# Mutating a nanobody against a TIGR03067 domain

The target is a TIGR03067 domain-containing protein from a Planctomycetota bacterium. Its site combines strands bearing hydrophobic side chains with loops rich in polar and charged ones.

Target sequence: MLLLASLLALAAEPISEAGIKELKALEGDWHLERLDAEGQMTLISPNDPANRPVVAIKGTKWKIANNDKPVVVTLIDPSVTPKLIDLDLPNGDGKPNSREGIYRIEGDRLFICIHVGGGKERPAGFEKAGSEQTVQAVLIRRKD

Starting nanobody: EVQLVESGGGLVQAGGSLRLSCVASGIDIEYEFMAWYRQPPGNERDWVATIIGDSTFYADSVKGRFTVSRDNAKNTLYLQMNSLEPEDTATYYCWDLWDKIWGQGTLVTVSS

The predicted pose of the binder on its target:
């Protein structure tokens, strides 16, 4: 009875135990430091870091800036290479708006590369992040 | 179908001002990362300004002179360009990050 209930609970979870541990490690406030898009790296407020948009990570709900609807993490898997992350982006019509992506962590920085535009195609790696139908966000952990 | 339509470009003397508009349909710009890019004649597109929520960010070359804003009720993105210089001459494009959609552009020519 307990074993069956545990198996059913795990089967109902969209995120693995390793993914949940990863989200706990990521929890807290981050600044959007850089946005790579259209083959260009764009530094965000490099001379005024306190004015960078804040990404508040709390479990699967990631609030960007002052937006009233969070980005929702629907997959995070640190057990493969590249590490996987899927996001459900907010929109006005309330319909699912899923993007497949990859992520990596280097020190106090979190790199998230997602597919943008039409179709669904998870990025294969970081070599062309910010080009070829991808956008990369680089977050840096907020230091007060 | 997502569509972005820029307008407001034209010929202006150095030191002058223009306001560009980008009317969006098929998306709700309130939740998008929206940006302005520009393409000078014979050059690649360069980032100009981005708006995320109420936060705005600018390329160093336009900071203090250009202001990006939006009107969510009209689903319209704006770029107010002041103190224009000949180096600002370009086709200006509205851009939606999530759908990777460009408008067709509006030409701004700044004469010396």
């Amino acid at each position: 009875m307990l074993l069956l209930a545990s198996l059913l609970a795990l089967a109902a979870e969209p995120i693995s135990e390793a993914g949940i541990k990863e989200l706990k490690a990521l929890e807290g406030d981050w600044h959007l430091e850089r946005l790579d898009a259209e083959g260009q790296m764009t530094l965000i407020s490099p001379n005024d870091p306190a004015n960078r948009p804040v990404v508040a990570i709390k479990g699967t709900k990631w609030k960007i800036a002052n937006n009233d609807k969070p980005v929702v993490v629907t997959l995070i898997d640190p057990s493969v290479t590249p590490k996987l992350i899927d996001l459900d982006l907010p929109n006005g019509d309330g319909k699912p708006n899923s993007r497949e992506g990859i992520y990596r962590i280097e020190g106090d920085r979190l790199f998230i590369c997602i597919h943008v535009g039409g179709g669904k195609e998870r990025p294969a790696g970081f070599e062309k992040a910010g080009s070829e139908q991808t956008v990369q966000a680089v977050l840096i952990r907020r230091k007060d | 179908e997502v569509q972005l339509v820029e307008s407001g470009g034209g010929l202006v003397q150095a030191g002058g001002s223009l306001r560009l508009s980008c009317v969006a349909s098929g998306i709700d710009i309130e939740y998008e990362f929206m940006a302005w890019y520009r393409q000078p004649p014979g050059n690649e597109r360069d980032w100009v300004a981005t708006i995320i929520g109420d936060s705005t960010f600018y390329a160093d070359s336009v900071k203090g002179r250009f202001t990006v804003s939006r009107d969510n009720a009209k689903n319209t993105l704006y770029l107010q360009m002041n103190s224009l210089e000949p180096e600002d001459t370009a086709t200006y494009y509205c851009w939606d990050l999530w759908d990777k959609i460009w408008g067709q552009g509006t030409l701004v020519t700044v004469s010396s």

Structures and binding changes here all come from computation, with nothing measured at the bench. Numbering is sequential along each chain, not an antibody scheme. Each trial mutates the reference, the best design so far.

## Trial 1: F33M, F57Y

The binder's Phe33, in CDR1, packs against target Leu35 and Ile64; its Phe57, in CDR2, against target Ile44 and Pro53. Versus the reference, this pair is predicted to bind worse. Tyr57 keeps both partners and adds target Ser45, but Met33 loses Ile64, suggesting that methionine covers this hydrophobic patch less well.

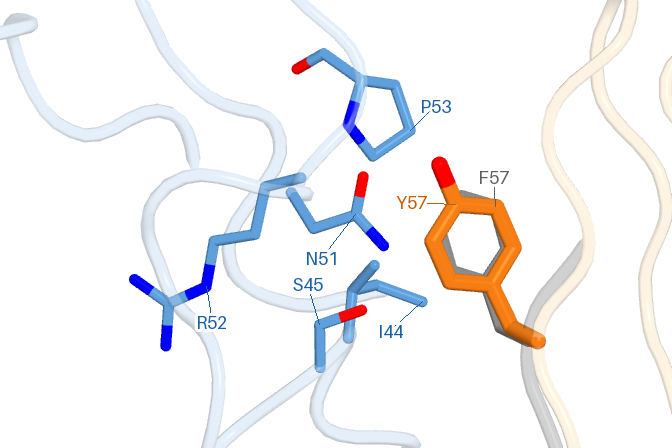
F57Y beside target Ile44, Ser45 and Pro53, with the old side chain gray, the new one orange and target residues blue. Throughout, dashed lines are the polar contacts of just the one model drawn; only those that persist from model to model count as bonds in the text.

## Trial 2: I52V, G53S, D54L

In CDR2, Ile52 and Gly53 only graze the target, while Asp54 hydrogen-bonds to target Asn66. Think of these mutations as a large downgrade to predicted binding. No reliable pose emerges. Leucine cannot make aspartate's side-chain hydrogen bond, but the blame cannot be apportioned.

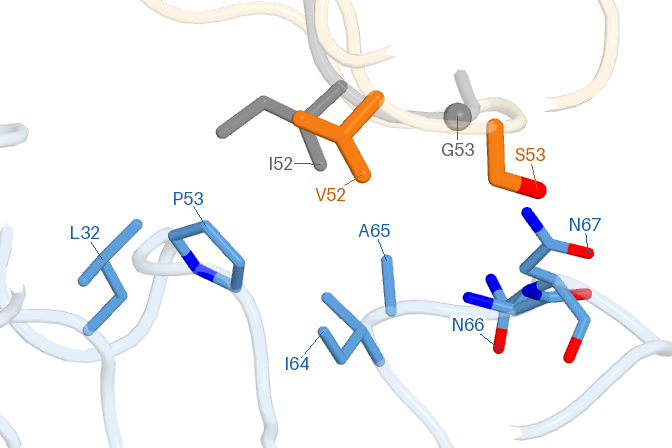
I52V and G53S with target Leu32, Pro53 and Ile64 through Asn67.

## Trial 3: D28E, G53D, S55N

Asp28, in CDR1, rests against target Gly92; Gly53 and Ser55 brush the surface around target Asn66 and Ala65, respectively. The prediction marks this set as strongly affinity-reducing. The binder again has no trustworthy placement, leaving no contacts to explain why.

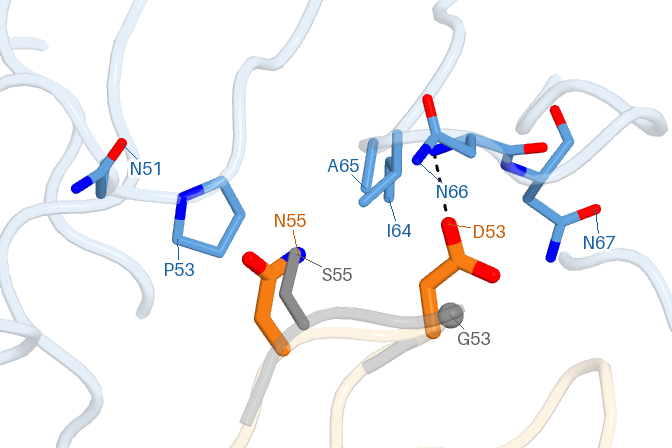
G53D and S55N near target Pro53, Ala65, Asn66 and Asn67.

## Trial 4: F57T

Phe57 lies on target Ile44 and Pro53. Against the reference, F57T is predicted to bind about equally well, and is not kept. Threonine only skims target residues 43 to 45, while binder Ser55 now packs against Pro53. The ring appears dispensable here, perhaps because this neighbor compensates.

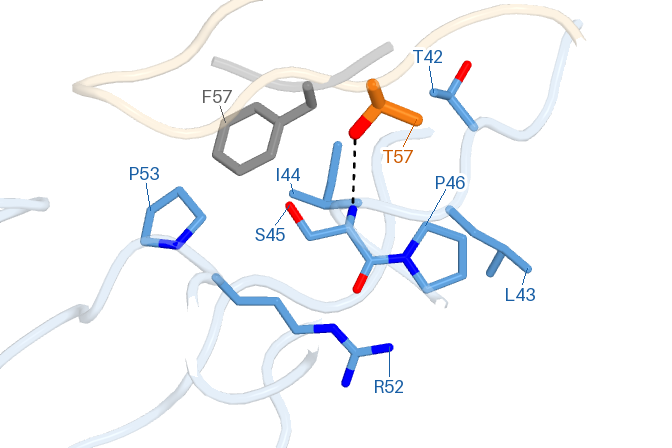
F57T alongside target Leu43, Ile44, Ser45 and Pro53.

## Trial 5: D99N

The binder's Asp99, in CDR3, forms a salt bridge with the target's Arg99. Count D99N as a predicted upgrade; it enters the reference. Asparagine hydrogen-bonds to the same arginine, and binder Tyr31 and Ser55 pick up packing on target Asn67 and Pro53. A neutral amide may keep the polar contact while costing less to strip of water.

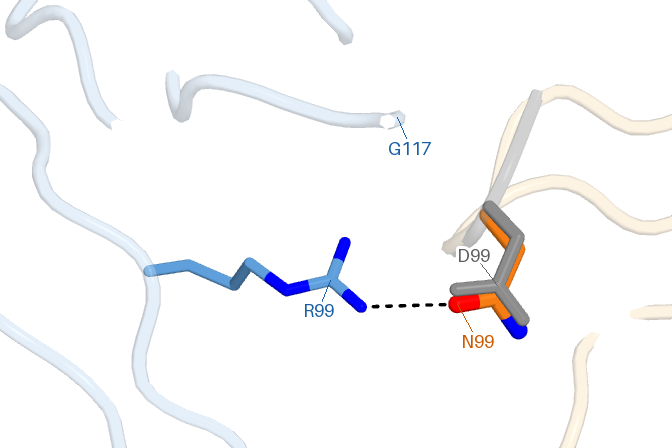
D99N with target Arg99 and Gly117.

## Trial 6: Y31D, F57W

Tyr31, in CDR1, packs against target Asn67, Lys69 and Pro90 and hydrogen-bonds to Asp68; Phe57 covers Ile44 and Pro53. The pair comes out as strongly affinity-reducing in the model. Trp57 retains its partners. Asp31 gains a salt bridge to Lys69 but abandons Asn67, Asp68 and Pro90, so one charge pair is probably poor payment for a ring bridging two loops.

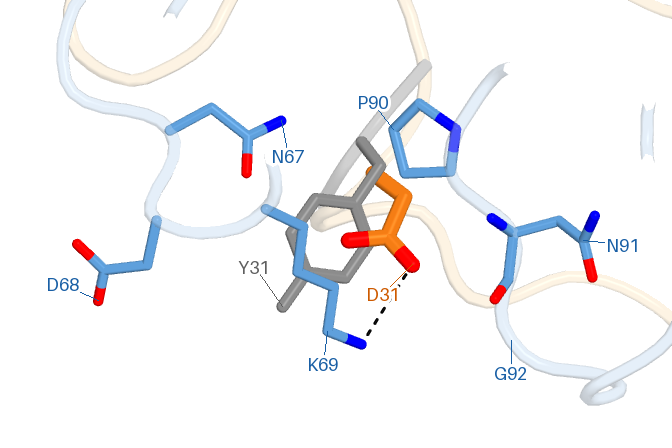
Y31D among target Asn67, Asp68, Lys69, Pro90 and Asn91.

## Trial 7: L97M, K100N

In CDR3, Leu97 touches target Leu35 and Val135, while Lys100 forms a salt bridge with target Glu38 and packs against Val116 and Gln133. Compared with the reference, the pair is predicted to bind better, and both mutations carry forward.

Met97 keeps leucine's partners, whereas Asn100 retains only Val116. Elsewhere, binder Asp28 and Glu32 gain hydrogen bonds to target Asn91, and framework Tyr37 meets Glu38. The benefit may lie in this reseating, though neither mutation can be credited alone.

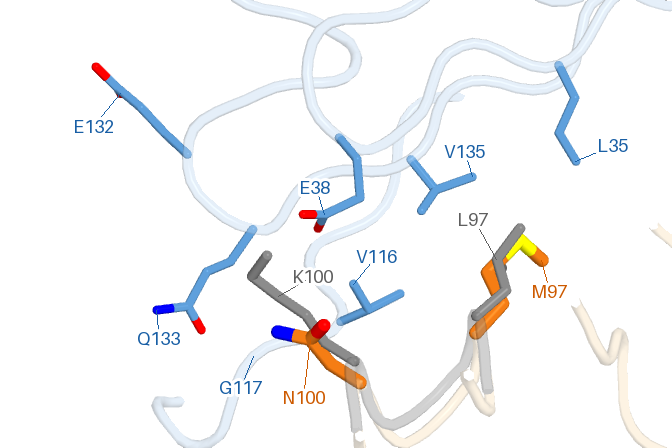
L97M and K100N with target Leu35, Glu38, Val116, Gln133 and Val135.

## Trial 8: D28N, G53T, F57Q

Asp28 now has a backbone hydrogen bond with target Asn91, Gly53 grazes Ala65 and Asn67, and Phe57 sits on Ile44 and Pro53. Think of the trio as a predicted downgrade. Thr53 packs against Asn66 and Asn67, and Gln57 adds a bond to the target's Asn51 backbone. However, Asn28 scarcely reaches Asn91 and binder Tyr31 releases Asp68, so CDR1's losses may outweigh CDR2's gains.

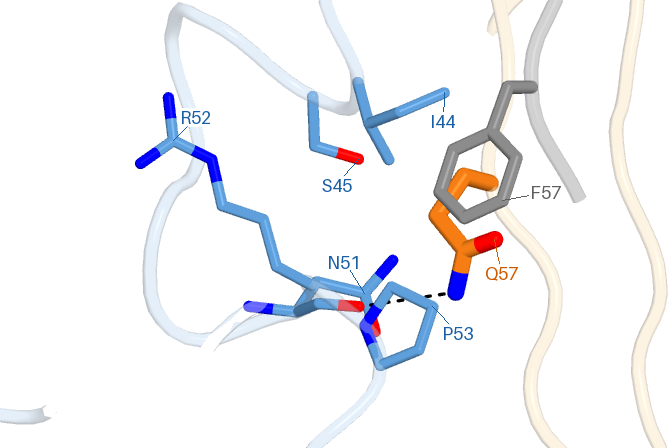
F57Q near target Ile44, Asn51 and Pro53.

## Trial 9: D28N, G53T, W95Y

Asp28 bonds to target Asn91, Gly53 makes only glancing contact, and Trp95, in CDR3, lies against target Ala37 and Glu38. The calculation classes this set as strongly affinity-reducing. Thr53 gains a hydrogen bond to Asn66, but Asn28 loses its bond and Tyr95 misses Ala37. With two mutations shared with trial 8, the steeper fall hints that position 95 needs tryptophan's larger ring, although position 57 also differs.

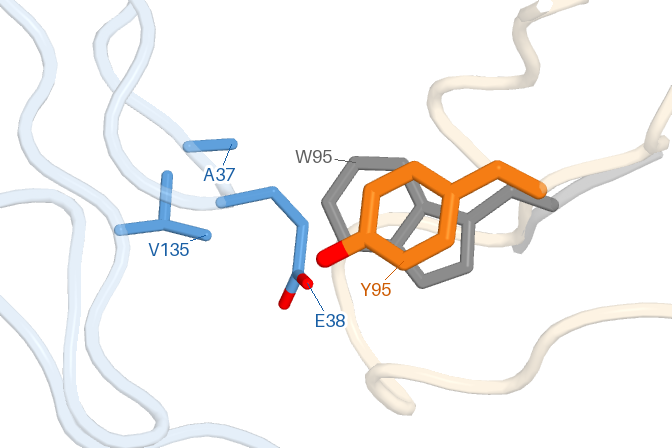
W95Y with target Ala37, Glu38 and Val135.

## Trial 10: E30G, E32V

In CDR1, Glu30 brushes target Asn67 and Glu32 hydrogen-bonds to target Asn91. Versus the reference, predicted binding is worse. Both replacements make only marginal contact. Binder Asn99 gains a bond to Asn91, but Asp28 and Tyr31 lose their hydrogen bonds, possibly because glycine loosens the loop.

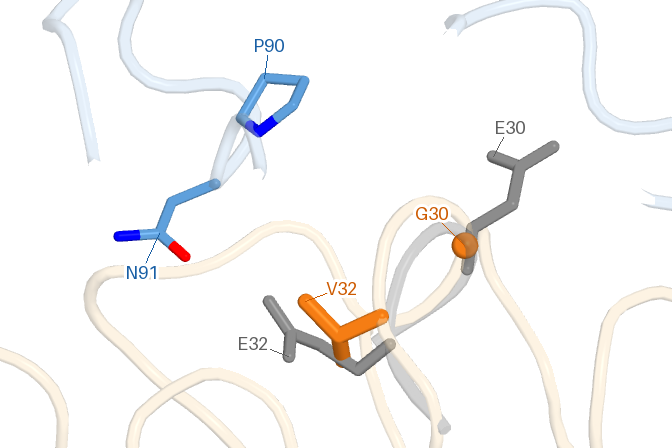
E30G and E32V with target Pro90 and Asn91.

## Trial 11: Y31W, E32L, G53Q

Tyr31 bonds to target Asp68 and packs on the surrounding loops, Glu32 bonds to Asn91, and Gly53 skims Ala65 and Asn67. These mutations amount to a large predicted downgrade. Gln53 packs on Asn67, Leu32 has no lasting partner, and Trp31 gains Asn91 and Gly92 while losing Asn67 and Asp68. Extra ring area apparently does not replace the missing hydrogen bonds.

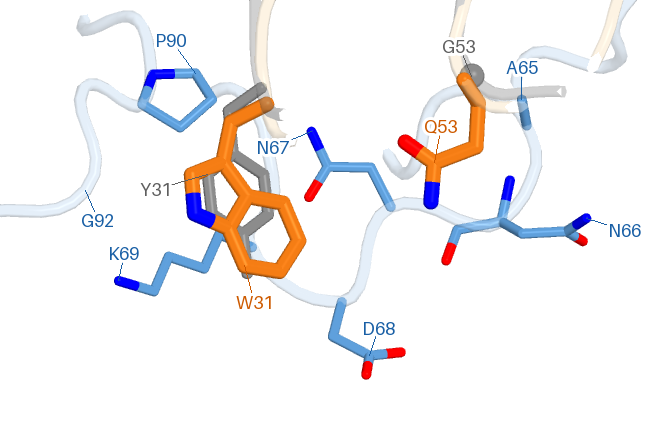
Y31W and G53Q amid target Asn67, Asp68, Lys69, Pro90 and Gly92.

## Trial 12: Y31F, F33L, F57Y

Tyr31 hydrogen-bonds to target Asp68, Phe33 covers Leu35 and Ile64, and Phe57 covers Ile44 and Pro53. The combination reads as affinity-reducing in the prediction. Phe31 lacks the hydroxyl for Asp68, Leu33 holds no stable contact, and Tyr57 shifts onto target residues 51 to 53. Either CDR1 loss could plausibly account for the decline.

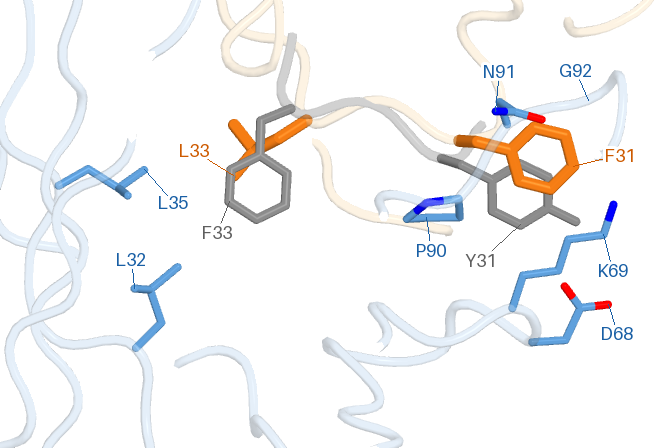
Y31F and F33L with target Leu35, Asp68, Lys69 and Pro90.

## Trial 13: D28T, G53D, F57L

Asp28 bonds to target Asn91, Gly53 lightly touches Ala65 and Asn67, and Phe57 spans Ile44 and Pro53. Relative to the reference, the set is predicted to bind far worse. Asp53 bonds to the backbone of Asn66 and Asn67, but Thr28 merely packs on Gly92 and Leu57 keeps only Ile44. Binder Tyr31 and Glu32 also lose hydrogen bonds, again suggesting a displaced CDR1.

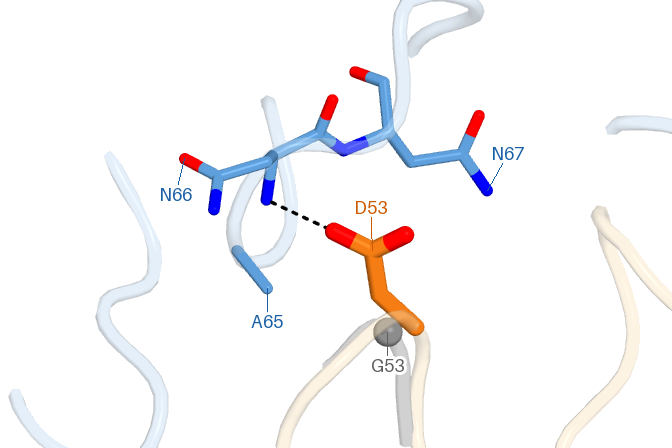
G53D beside target Ala65, Asn66 and Asn67.

## Trial 14: F57Q

Phe57 packs against target Ile44 and Pro53. On its own, F57Q is a downgrade to modelled binding. Glutamine keeps just Ile44 and finds no hydrogen-bond partner, while binder Asp28 and Glu32 lose their bonds to Asn91. Since threonine was tolerated earlier, losing the ring is unlikely to be the whole explanation.

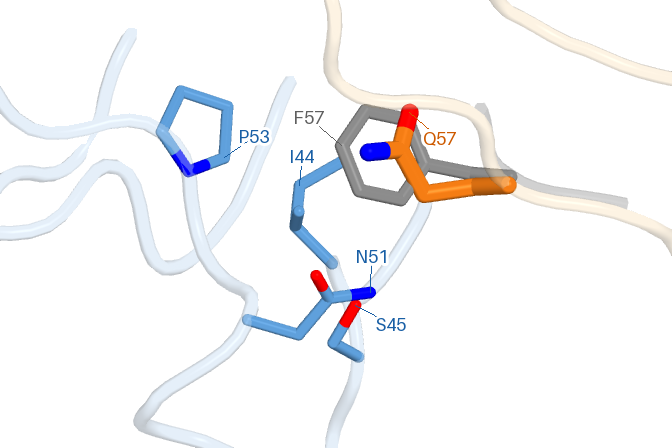
F57Q with target Ile44, Ser45 and Pro53.

## Trial 15: E32V, G53T, F57Q

Glu32 bonds to target Asn91, Gly53 grazes Ala65 and Asn67, and Phe57 rests on Ile44 and Pro53. The model marks this trio as affinity-enhancing, and it becomes the reference.

Gln57 packs against target Thr42 and Ile44 and hydrogen-bonds to Ser45, including its backbone. Thr53 settles on Ala65, while Val32 hardly touches the target. Binder Asp28 now pairs backbone to backbone with Asn91, and Phe33 gains target Leu32, though two framework bonds to Gln40 disappear. Each mutation appeared earlier in a design predicted to be weaker, so the gain probably depends on their combination.

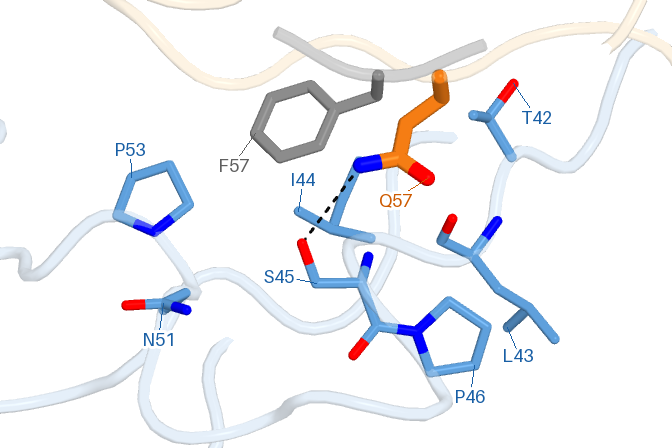
F57Q next to target Thr42, Ile44 and Ser45.

## Trial 16: F33L

Phe33 now contacts target Leu32, Leu35 and Ile64. Versus the reference, F33L is predicted to bind far worse. Leucine reaches only Leu35, and binder Tyr31 loses Asp68 and Pro90. This single mutation suggests that the phenyl ring both fills the hydrophobic patch and steadies CDR1.

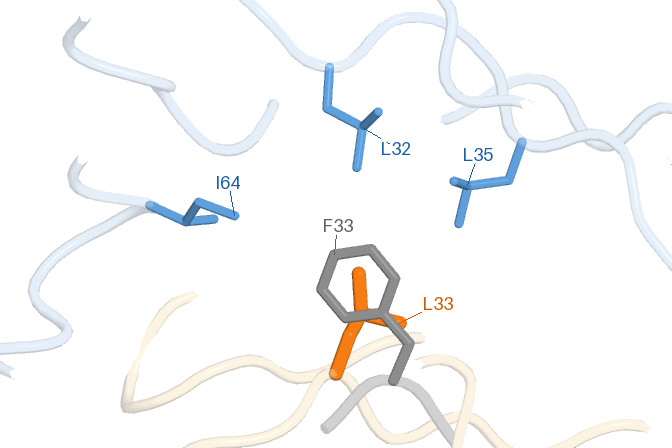
F33L against target Leu32, Leu35 and Ile64.

## What this target wants

The best design is that of trial 15, carrying E32V, G53T, F57Q, L97M, D99N and K100N. Its predicted binding is far better than the starting design's, with a confidently modelled interface.

Final sequence: EVQLVESGGGLVQAGGSLRLSCVASGIDIEYVFMAWYRQPPGNERDWVATIITDSTQYADSVKGRFTVSRDNAKNTLYLQMNSLEPEDTATYYCWDMWNNIWGQGTLVTVSS

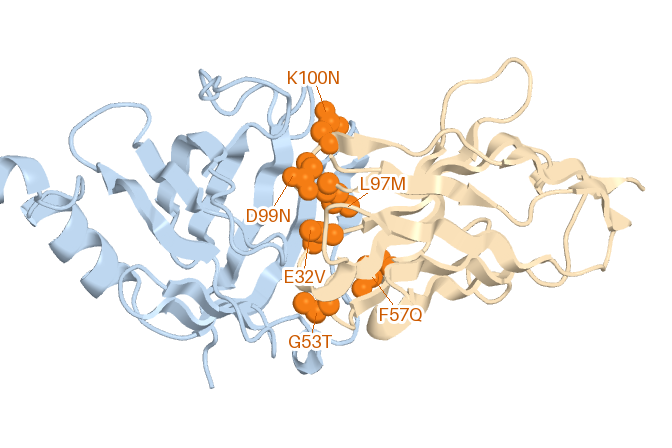
The final complex, with the target pale blue, the binder pale orange and side chains that differ from the start as orange spheres.

The predictions favor an aromatic core. The clearest case is binder Phe33 on target Leu32, Leu35 and Ile64. Less directly, they support Tyr31, whose ring and hydroxyl engage Pro90 and Asp68, and Trp95 over Ala37 and Glu38. Binder Met97 and the unmutated Trp98 add packing on target Leu35 and Leu89.

Around that core, they favor neutral polar side chains: Asn99 facing target Arg99, Asn100 by Val116 (tested only with Met97), and Gln57 at Ser45 when accompanied by Val32 and Thr53. Neither starting salt bridge from CDR3 to Arg99 or through Lys100 to Glu38 appears necessary.

They argue against shrinking Phe33 and, with less certainty because these changes came in groups, against replacing Tyr31, Trp95, Asp28 or Asp54, or putting aspartate at position 53. New contacts elsewhere seldom seem worth loosening CDR1's hold on target Asp68 and Asn91.